The target was a CopY family transcriptional regulator from Actinomycetes. Its binding site comprised a helical surface and neighbouring loops, and the binder was a 92-residue minibinder that met it mainly through helices 3 and 4. All structures and binding outcomes described here were computed, not measured in a laboratory.

Target sequence: MSTSHSADDDKDDKPVRRRPGQLEAEVMRVLGAASGPLTPGEVRDVLDPAGALSYSTVVTALSRLHEKAVVTRHRGDGRAFRYGALSDPAGLVAERMRRLLAREPDRASVLRRFVSTLDAGDEQVLRDLLSEPE

Starting binder, the initial running best: SENLDLLYSPEFQAFLREQAEKMVEQYREFRRKYPDPKERKEYLEGFMHDAAIEFLLAVREFYRENGIDEIDDDIQIKINAAFEKKLAALSQ

Predicted starting complex, target first:
């Protein structure tokens, strides 16, 4: 059974109040326009300078976007989480791969098995990337 | 809707109060851990984020135990607003 609603996929511009999925779209727009990842507080400041949205509501929207793998989430050196938009197809796939690996207690074993499945072309790409200075 | 009916149920309202009391105590522990206001300010948003995630997950579990696997976005916003009101009442 599908639990996802069409409201997440379609804009339903009714007057006065936000529709399901509208806040997530507004958050994505803010993240996409930013020069780098933002904290939930920074996102809230852009979306709602008058303070009508609760902090928890902004975190909820960001968490749902993160669960959909369309944003990154990192805890920085200042202990604040920062969220960044993922807009390119390769980046979206790479983030999903990173999440699968991060869930595993034995990352080395998973990486070893993954590398063993690579065809020669993909293996060469990986070798070239790992040989680069940066 | 079923999402909205559960929100206004006495059981869920009691659950929200319990969650707000828990967050107040968690904040008191946070202040004890970071007694220096400058250092506390640096870690405050991390605390708030972690508490918000914990609350979100607790709400999902309450709804799931009541047969509702998905919470509509607009209902989640109402739940968060109701929680913030209870939290504000405790933080006078």
């Amino acid at each position: 059974m599908s639990t996802s609603h069409s409201a997440d996929d379609d804009k339903d511009d009714k007057p006065v109040r936000r529709r399901p999925g509208q806040l997530e779209a507004e958050v994505m727009r803010v993240l996409g326009a930013a020069s780098g990842p933002l904290t939930p507080g920074e996102v809230r400041d852009v979306l709602d300078p008058a303070g009508a949205l609760s902090y928890s509501t902004v975190v909820t929207a960001l968490s749902r976007l993160h669960e959909k793998a369309v944003v990154t989430r990192h805890r920085g050196d200042g202990r604040a989480f920062r969220y960044g938009a993922l807009s390119d197809p390769a980046g979206l796939v790479a983030e999903r791969m990173r999440r699968l690996l991060a869930r595993e207690p034995d990352r080395a074993s998973v990486l070893r098995r993954f590398v063993s499945t690579l065809d020669a072309g993909d293996e060469q790409v990986l070798r070239d990337l790992l040989s680069e200075p940066e | 809707s079923e999402n909205l009916d559960l929100l206004y149920s006495p059981e869920f309202q009691a659950f929200l109060r319990e969650q707000a009391e828990k967050m107040v105590e968690q904040y008191r522990e946070f202040r004890r851990k970071y007694p220096d206001p400058k250092e506390r300010k640096e870690y405050l948003e991390g605390f708030m984020h972690d508490a918000a995630i914990e609350f979100l997950l607790a709400v999902r579990e309450f709804y799931r135990e009541n047969g509702i696997d998905e919470i509509d976005d607009d209902i989640q916003i109402k739940i968060n607003a109701a929680f913030e009101k209870k939290l504000a009442a405790l933080s006078q």

## Positions 70 and 72

The first mutant combined E to D at position 70 with D to K at position 72. In this binder loop, E70 had no stable contact and D72 grazed target R64. By the model's reckoning, the mutant bound more weakly than the running best. Neither new residue engaged the target, and binder E84 lost its packing on target S54. A positive charge near R64 may have been unfavourable.

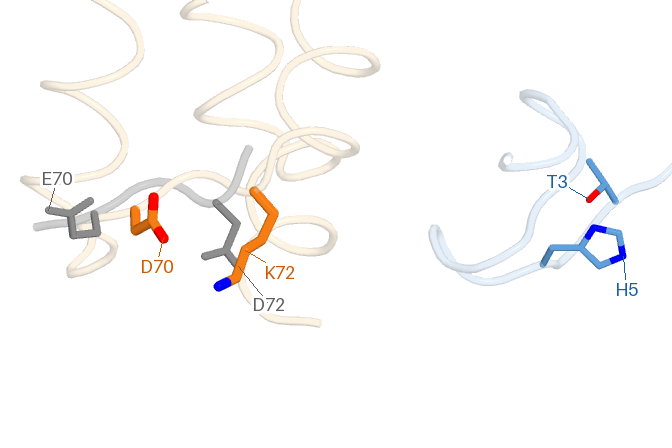
Substitutions E to D at 70 and D to K at 72 with target T3 and H5; in close-ups, old side chains are gray, new ones orange and target residues blue. In every panel, a dashed line is a polar contact in that particular model; the text counts only contacts that most of the models share.

## Position 70

E to D at position 70 was then tested alone. With this substitution, the binder was expected to bind much as before, and it was not retained. D70 also lacked stable contacts, and this tolerance implicated K72 in the preceding loss.

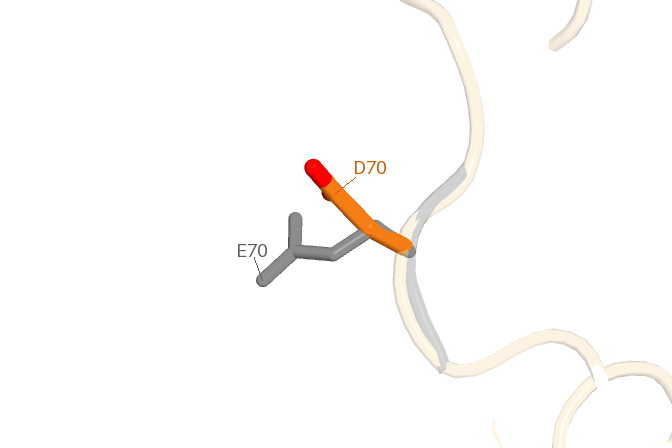
E to D at 70, with the old binder overlaid on the new pose and no target residue near enough to draw.

## Positions 45 and 53

In helix 3, E to L at position 45 accompanied I to V at position 53. E45 had hydrogen-bonded to target Y55 and the G41 backbone, while I53 packed against target V59. Predicted affinity fell far below the running best. The complex could not be placed reliably, plausibly because leucine could not replace the glutamate's hydrogen bonds, although V53 may have contributed.

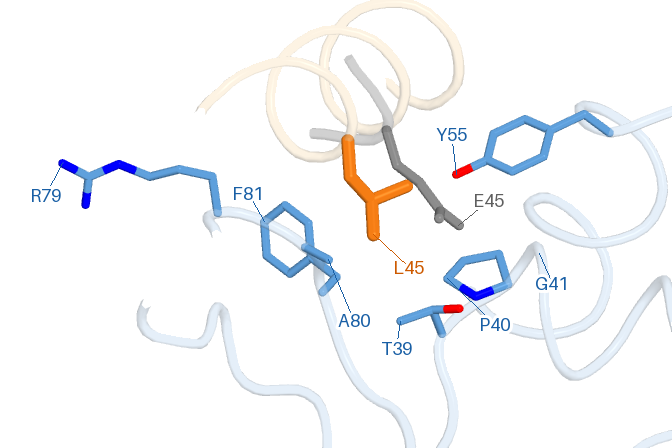
E to L at 45, overlaid on the earlier pose, with target G41, Y55 and A80.

## Position 45

E to V at position 45 changed only the residue bonded to target G41 and Y55. The model rated this mutant a far weaker binder, again without a dependable binding mode. Replacing E45 alone was therefore sufficient, suggesting that this site needed a long polar side chain.

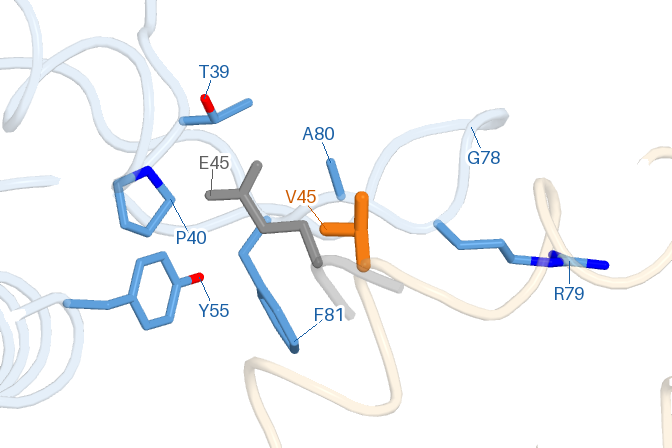
E to V at 45, overlaid on the earlier pose, with target T39, Y55 and A80.

## Positions 53 and 73

I to L at position 53 was paired with D to E at position 73. I53 had contacted target V59; D73, in helix 4, had packed on target P20, bonded to the G21 backbone and formed a salt bridge with R64. With both, the binder was predicted to bind more avidly and became the running best.

L53 only brushed target S63 and F81, and E73 kept the P20 and G21 contacts but lost the salt bridge. Elsewhere, binder E42 paired with target R79 and binder H49 reached target A80. These changes did not clearly explain the gain.

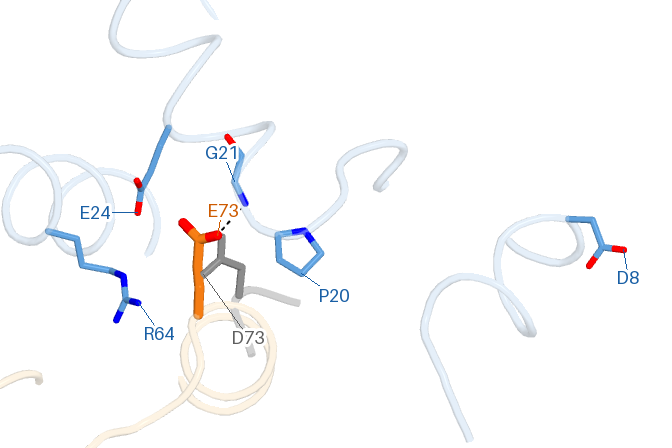
D to E at 73, with target P20, G21, E24 and R64.

## Positions 42 and 46

The next mutant carried E to Y at position 42 and G to I at position 46. E42 had formed a salt bridge with target R79, and G46 lay lightly against the target's G78–A80 loop. Computed affinity was lower than the running best's. Y42 held no contact, while I46 packed on R79 and A80. The added bulk may have displaced this loop, since binder E45 lost its bond to target Y55.

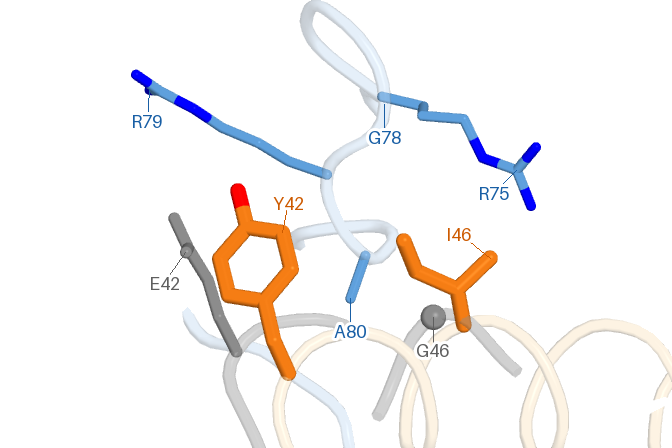
E to Y at 42 and G to I at 46, with target G78, R79 and A80.

## Position 45 again

E to S at position 45 replaced a residue now bonded to target T39, Y55 and the G41 backbone. By the model's reckoning, binding was weaker. S45 kept only its packing on target A80. Serine, though polar, was probably too short to reach the glutamate's partners.

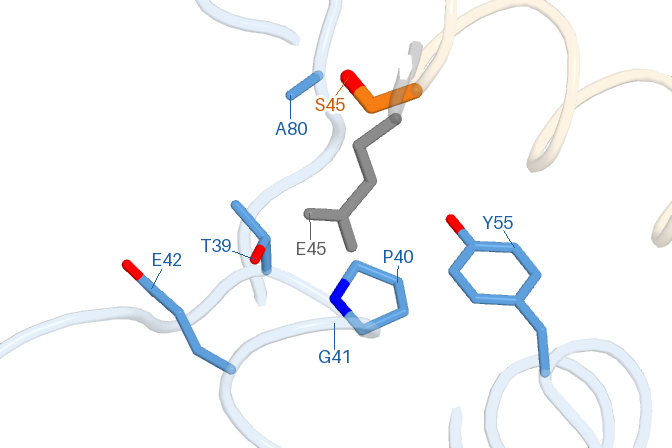
E to S at 45, with target T39, G41, Y55 and A80.

## Positions 42 and 76

E to K at position 42 was combined with Q to Y at position 76. E42 had paired with target R79, and Q76 had packed on target T60. With these substitutions, modelled binding was tighter, and both entered the running best.

Y76 covered target T60 and R64, binder I77 reached target L23, and binder N80 gained contacts with target S56 and T57. Better seating of helix 4 may have outweighed the like charge that K42 placed beside R79, but neither substitution was tested alone.

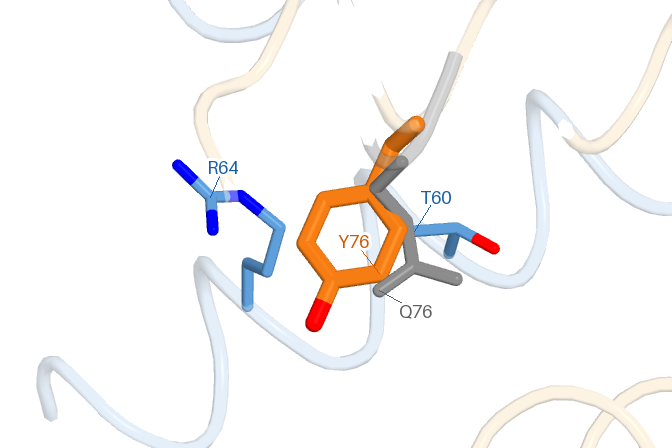
Q to Y at 76, with target T60 and R64.

## Positions 53 and 76

L to I at position 53 and Y to Q at position 76 restored two starting residues. L53 had packed on target V59 and F81, and Y76 on target T60 and R64. Predicted affinity dropped below the running best. I53 reached only V59 and Q76 only T60, so reduced packing at either position could have been responsible.

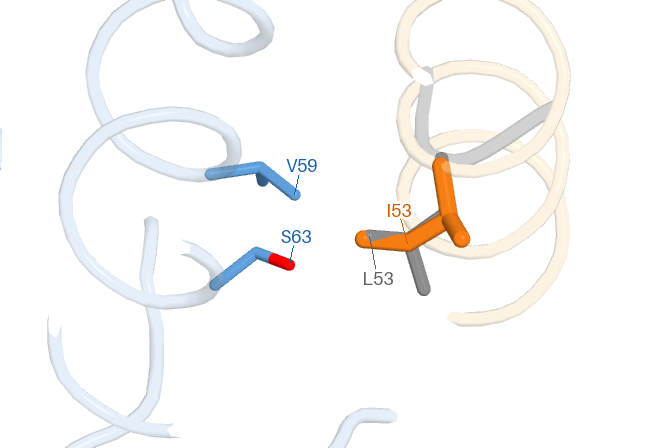
L to I at 53, with the old binder overlaid on the new pose, beside target V59 and S63.

## Position 53

L to E at position 53 put a charge in place of the leucine contacting target V59 and F81. The model judged the mutant about as good a binder as the running best, which kept L53. E53 formed a salt bridge with target R73, perhaps offsetting the lost hydrophobic packing.

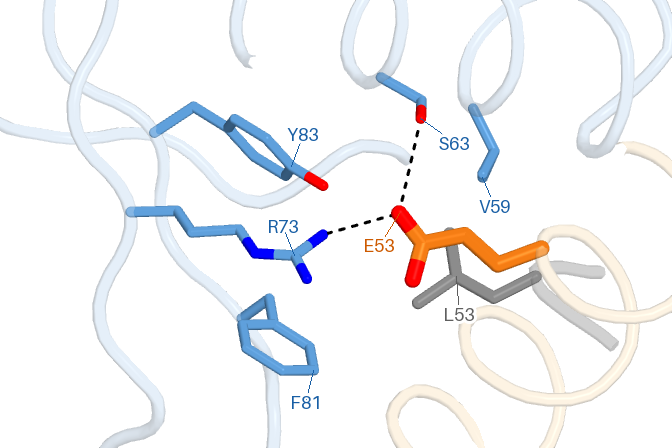
L to E at 53, with target V59, R73 and F81.

## Positions 53 and 57

L to I at position 53 was next joined by L to K at position 57. L53 had rested on target V59 and F81, whereas L57 had no lasting target contact. With this pair, the binder was expected to bind far less avidly. No reliable complex emerged, leaving no contacts to explain the loss.

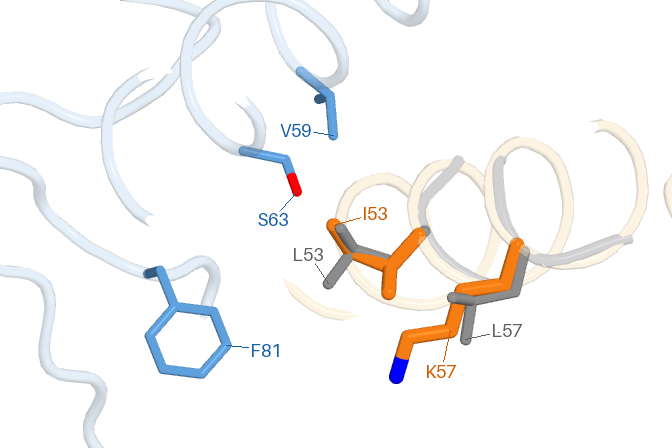
L to I at 53 and L to K at 57, overlaid on the earlier pose, with target V59, S63 and F81.

## Positions 49 and 53

H to M at position 49 accompanied L to N at position 53. H49 had sat among target P40, Y55, V59, A80 and F81 and hydrogen-bonded to Y83, with L53 alongside on V59 and F81. Computed affinity was far lower, and the binding mode was uncertain. Methionine probably could not replace the bond to Y83, though asparagine's poorer packing and helix propensity may also have mattered.

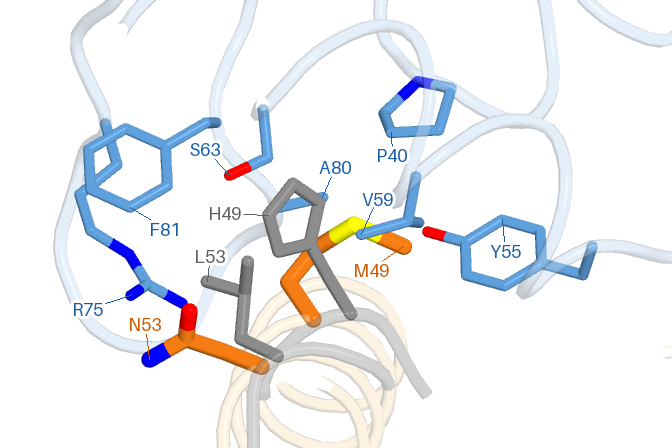
H to M at 49 and L to N at 53, overlaid on the earlier pose, with target P40, Y55, V59 and F81.

## Positions 42 and 48

This mutant carried K to Y at position 42, near target R79, and M to W at position 48, where methionine packed on target Y55. By the model's reckoning, it was a much weaker binder. Y42 scarcely met R79, W48 stayed on Y55, and binder H49 lost its packing on target Y83. Tryptophan may have crowded the site, although Y42 had also appeared in an earlier unfavourable pair.

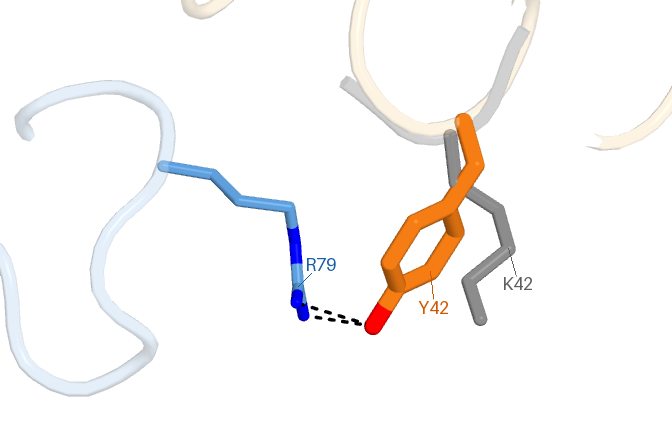
K to Y at 42, with target R79.

## Position 49

H to E at position 49 altered the residue nestled against target P40, Y55, V59, A80, F81 and Y83. With it, the binder was predicted to bind more avidly, and E49 was carried forward. Glutamate kept much of the packing and the Y83 hydrogen bond, and added a bond to the F81 backbone. That extra bond, well suited to a carboxylate, was the likely source of the gain.

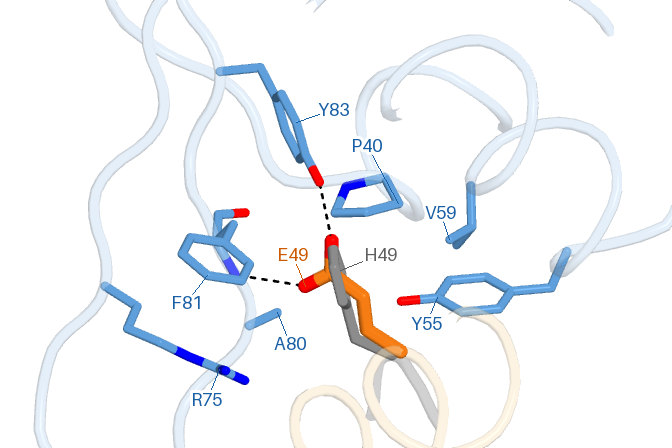
H to E at 49, with target Y55, V59, F81 and Y83.

## Positions 49 and 53 again

E to H at position 49 was combined with L to I at position 53. E49 had bonded to target F81 and Y83, and L53 had packed on target V59. Predicted affinity was lower than the running best's. H49 lost the F81 backbone bond, consistent with the preceding result. I53 still touched V59, and its contribution could not be separated.

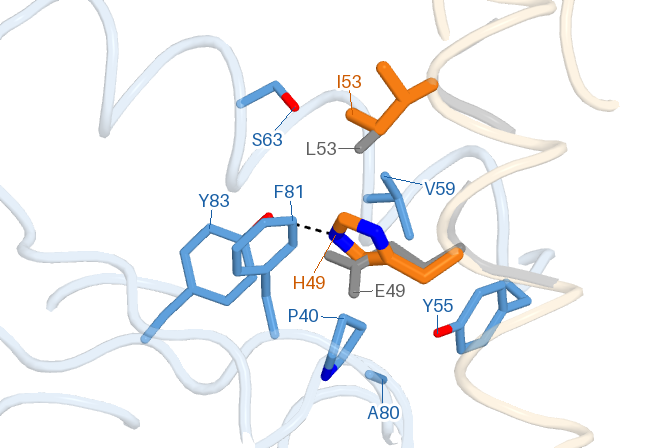
E to H at 49 and L to I at 53, with target V59, F81 and Y83.

## Positions 57 and 84

L to K at position 57 was paired with E to Q at position 84. L57 had no persistent target contact, and E84 packed on target S54. The model rated this mutant a stronger binder, making it the running best. K57 stayed clear of the target and Q84 remained on S54, so the contacts did not explain the gain. K57 was evidently tolerable here, unlike in its earlier pairing with I53.

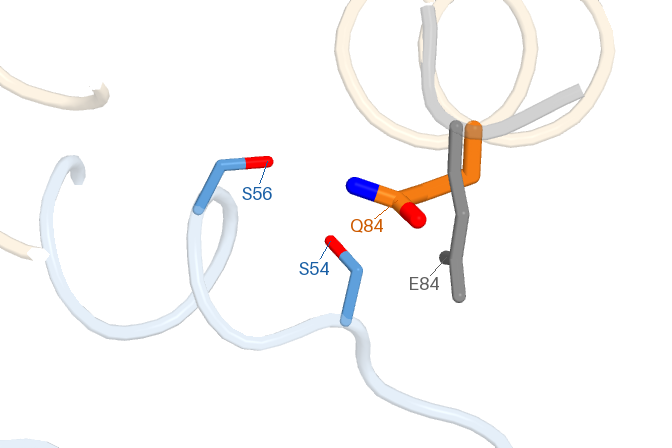
E to Q at 84, with target S54 and S56.

## Positions 71 and 73

I to Q at position 71 accompanied E to L at position 73. The I71 backbone had bonded to target R64, and E73 now bonded to the target backbone from G21 to E24. With both substitutions, modelled binding weakened. Q71 kept the backbone bond, while L73 only packed against target L23, E24 and R64. The likely cost was losing a carboxylate that capped the start of a target helix.

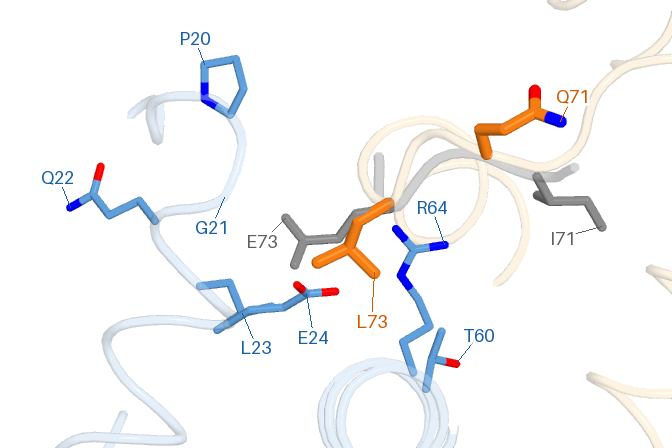
I to Q at 71 and E to L at 73, with target G21–E24 and R64.

## Positions 52 and 56

A to D at position 52 was combined with L to V at position 56. Binder A52 had packed on target S56 and V59, and binder L56 on target T60. Computed affinity fell far below the running best. Both new residues kept those contacts and D52 bonded to target S56, but binder N80 lost its own bond to that serine. Burying a charge, or weakening helix 3 with two poorer helix formers, may have been responsible.

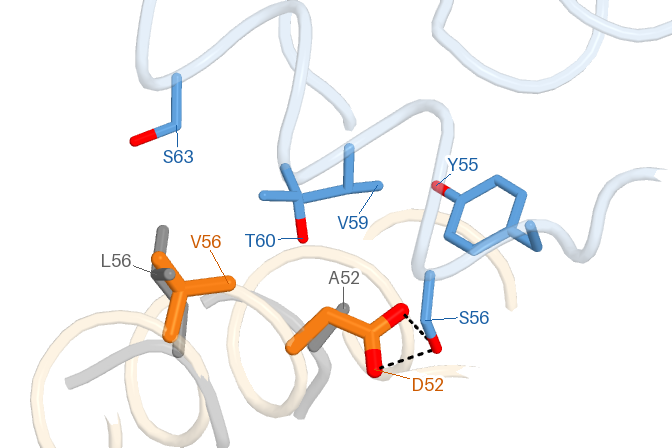
A to D at 52 and L to V at 56, with target S56, V59 and T60.

## The resulting interface

The best design overall carried K42, E49, L53, K57, E73, Y76 and Q84. It was predicted to bind far better than the starting design, through a confidently modelled interface.

Final sequence: SENLDLLYSPEFQAFLREQAEKMVEQYREFRRKYPDPKERKKYLEGFMEDAALEFLKAVREFYRENGIDEIDEDIYIKINAAFQKKLAALSQ

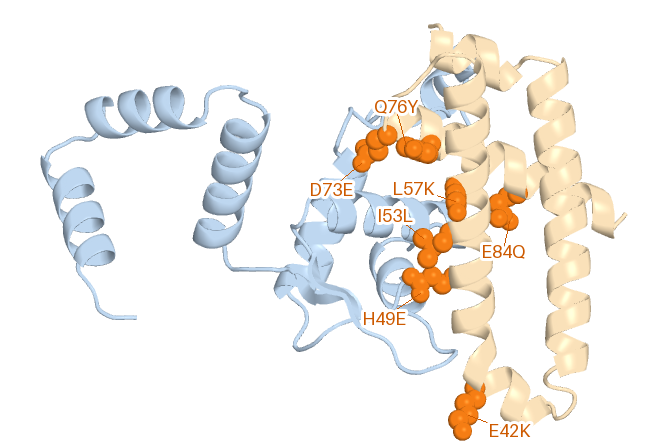
The final complex, with the target pale blue, the binder pale orange and side chains differing from the start as orange spheres.

The predictions favoured three glutamate anchors on the binder: E45 for target T39, G41 and Y55; E49 for target Y83 and the F81 backbone; and E73 for the target's G21–E24 backbone. Single substitutions supported the first two, whereas E73 was only tested in pairs. Between them, the favoured designs packed M48 on target Y55, a small A52 and L56 on the target's S56–T60 surface, and an aromatic Y76 across target T60 and R64. Position 53 accepted leucine or glutamate.

The predictions argued against hydrophobic or short residues at position 45 and lysine at 72. Less certainly, because the evidence came from paired substitutions, they disfavoured bulky replacements at 42, 46 and 48, aspartate at 52 with valine at 56, a return to isoleucine at 53, and nonpolar residues at 49 or 73.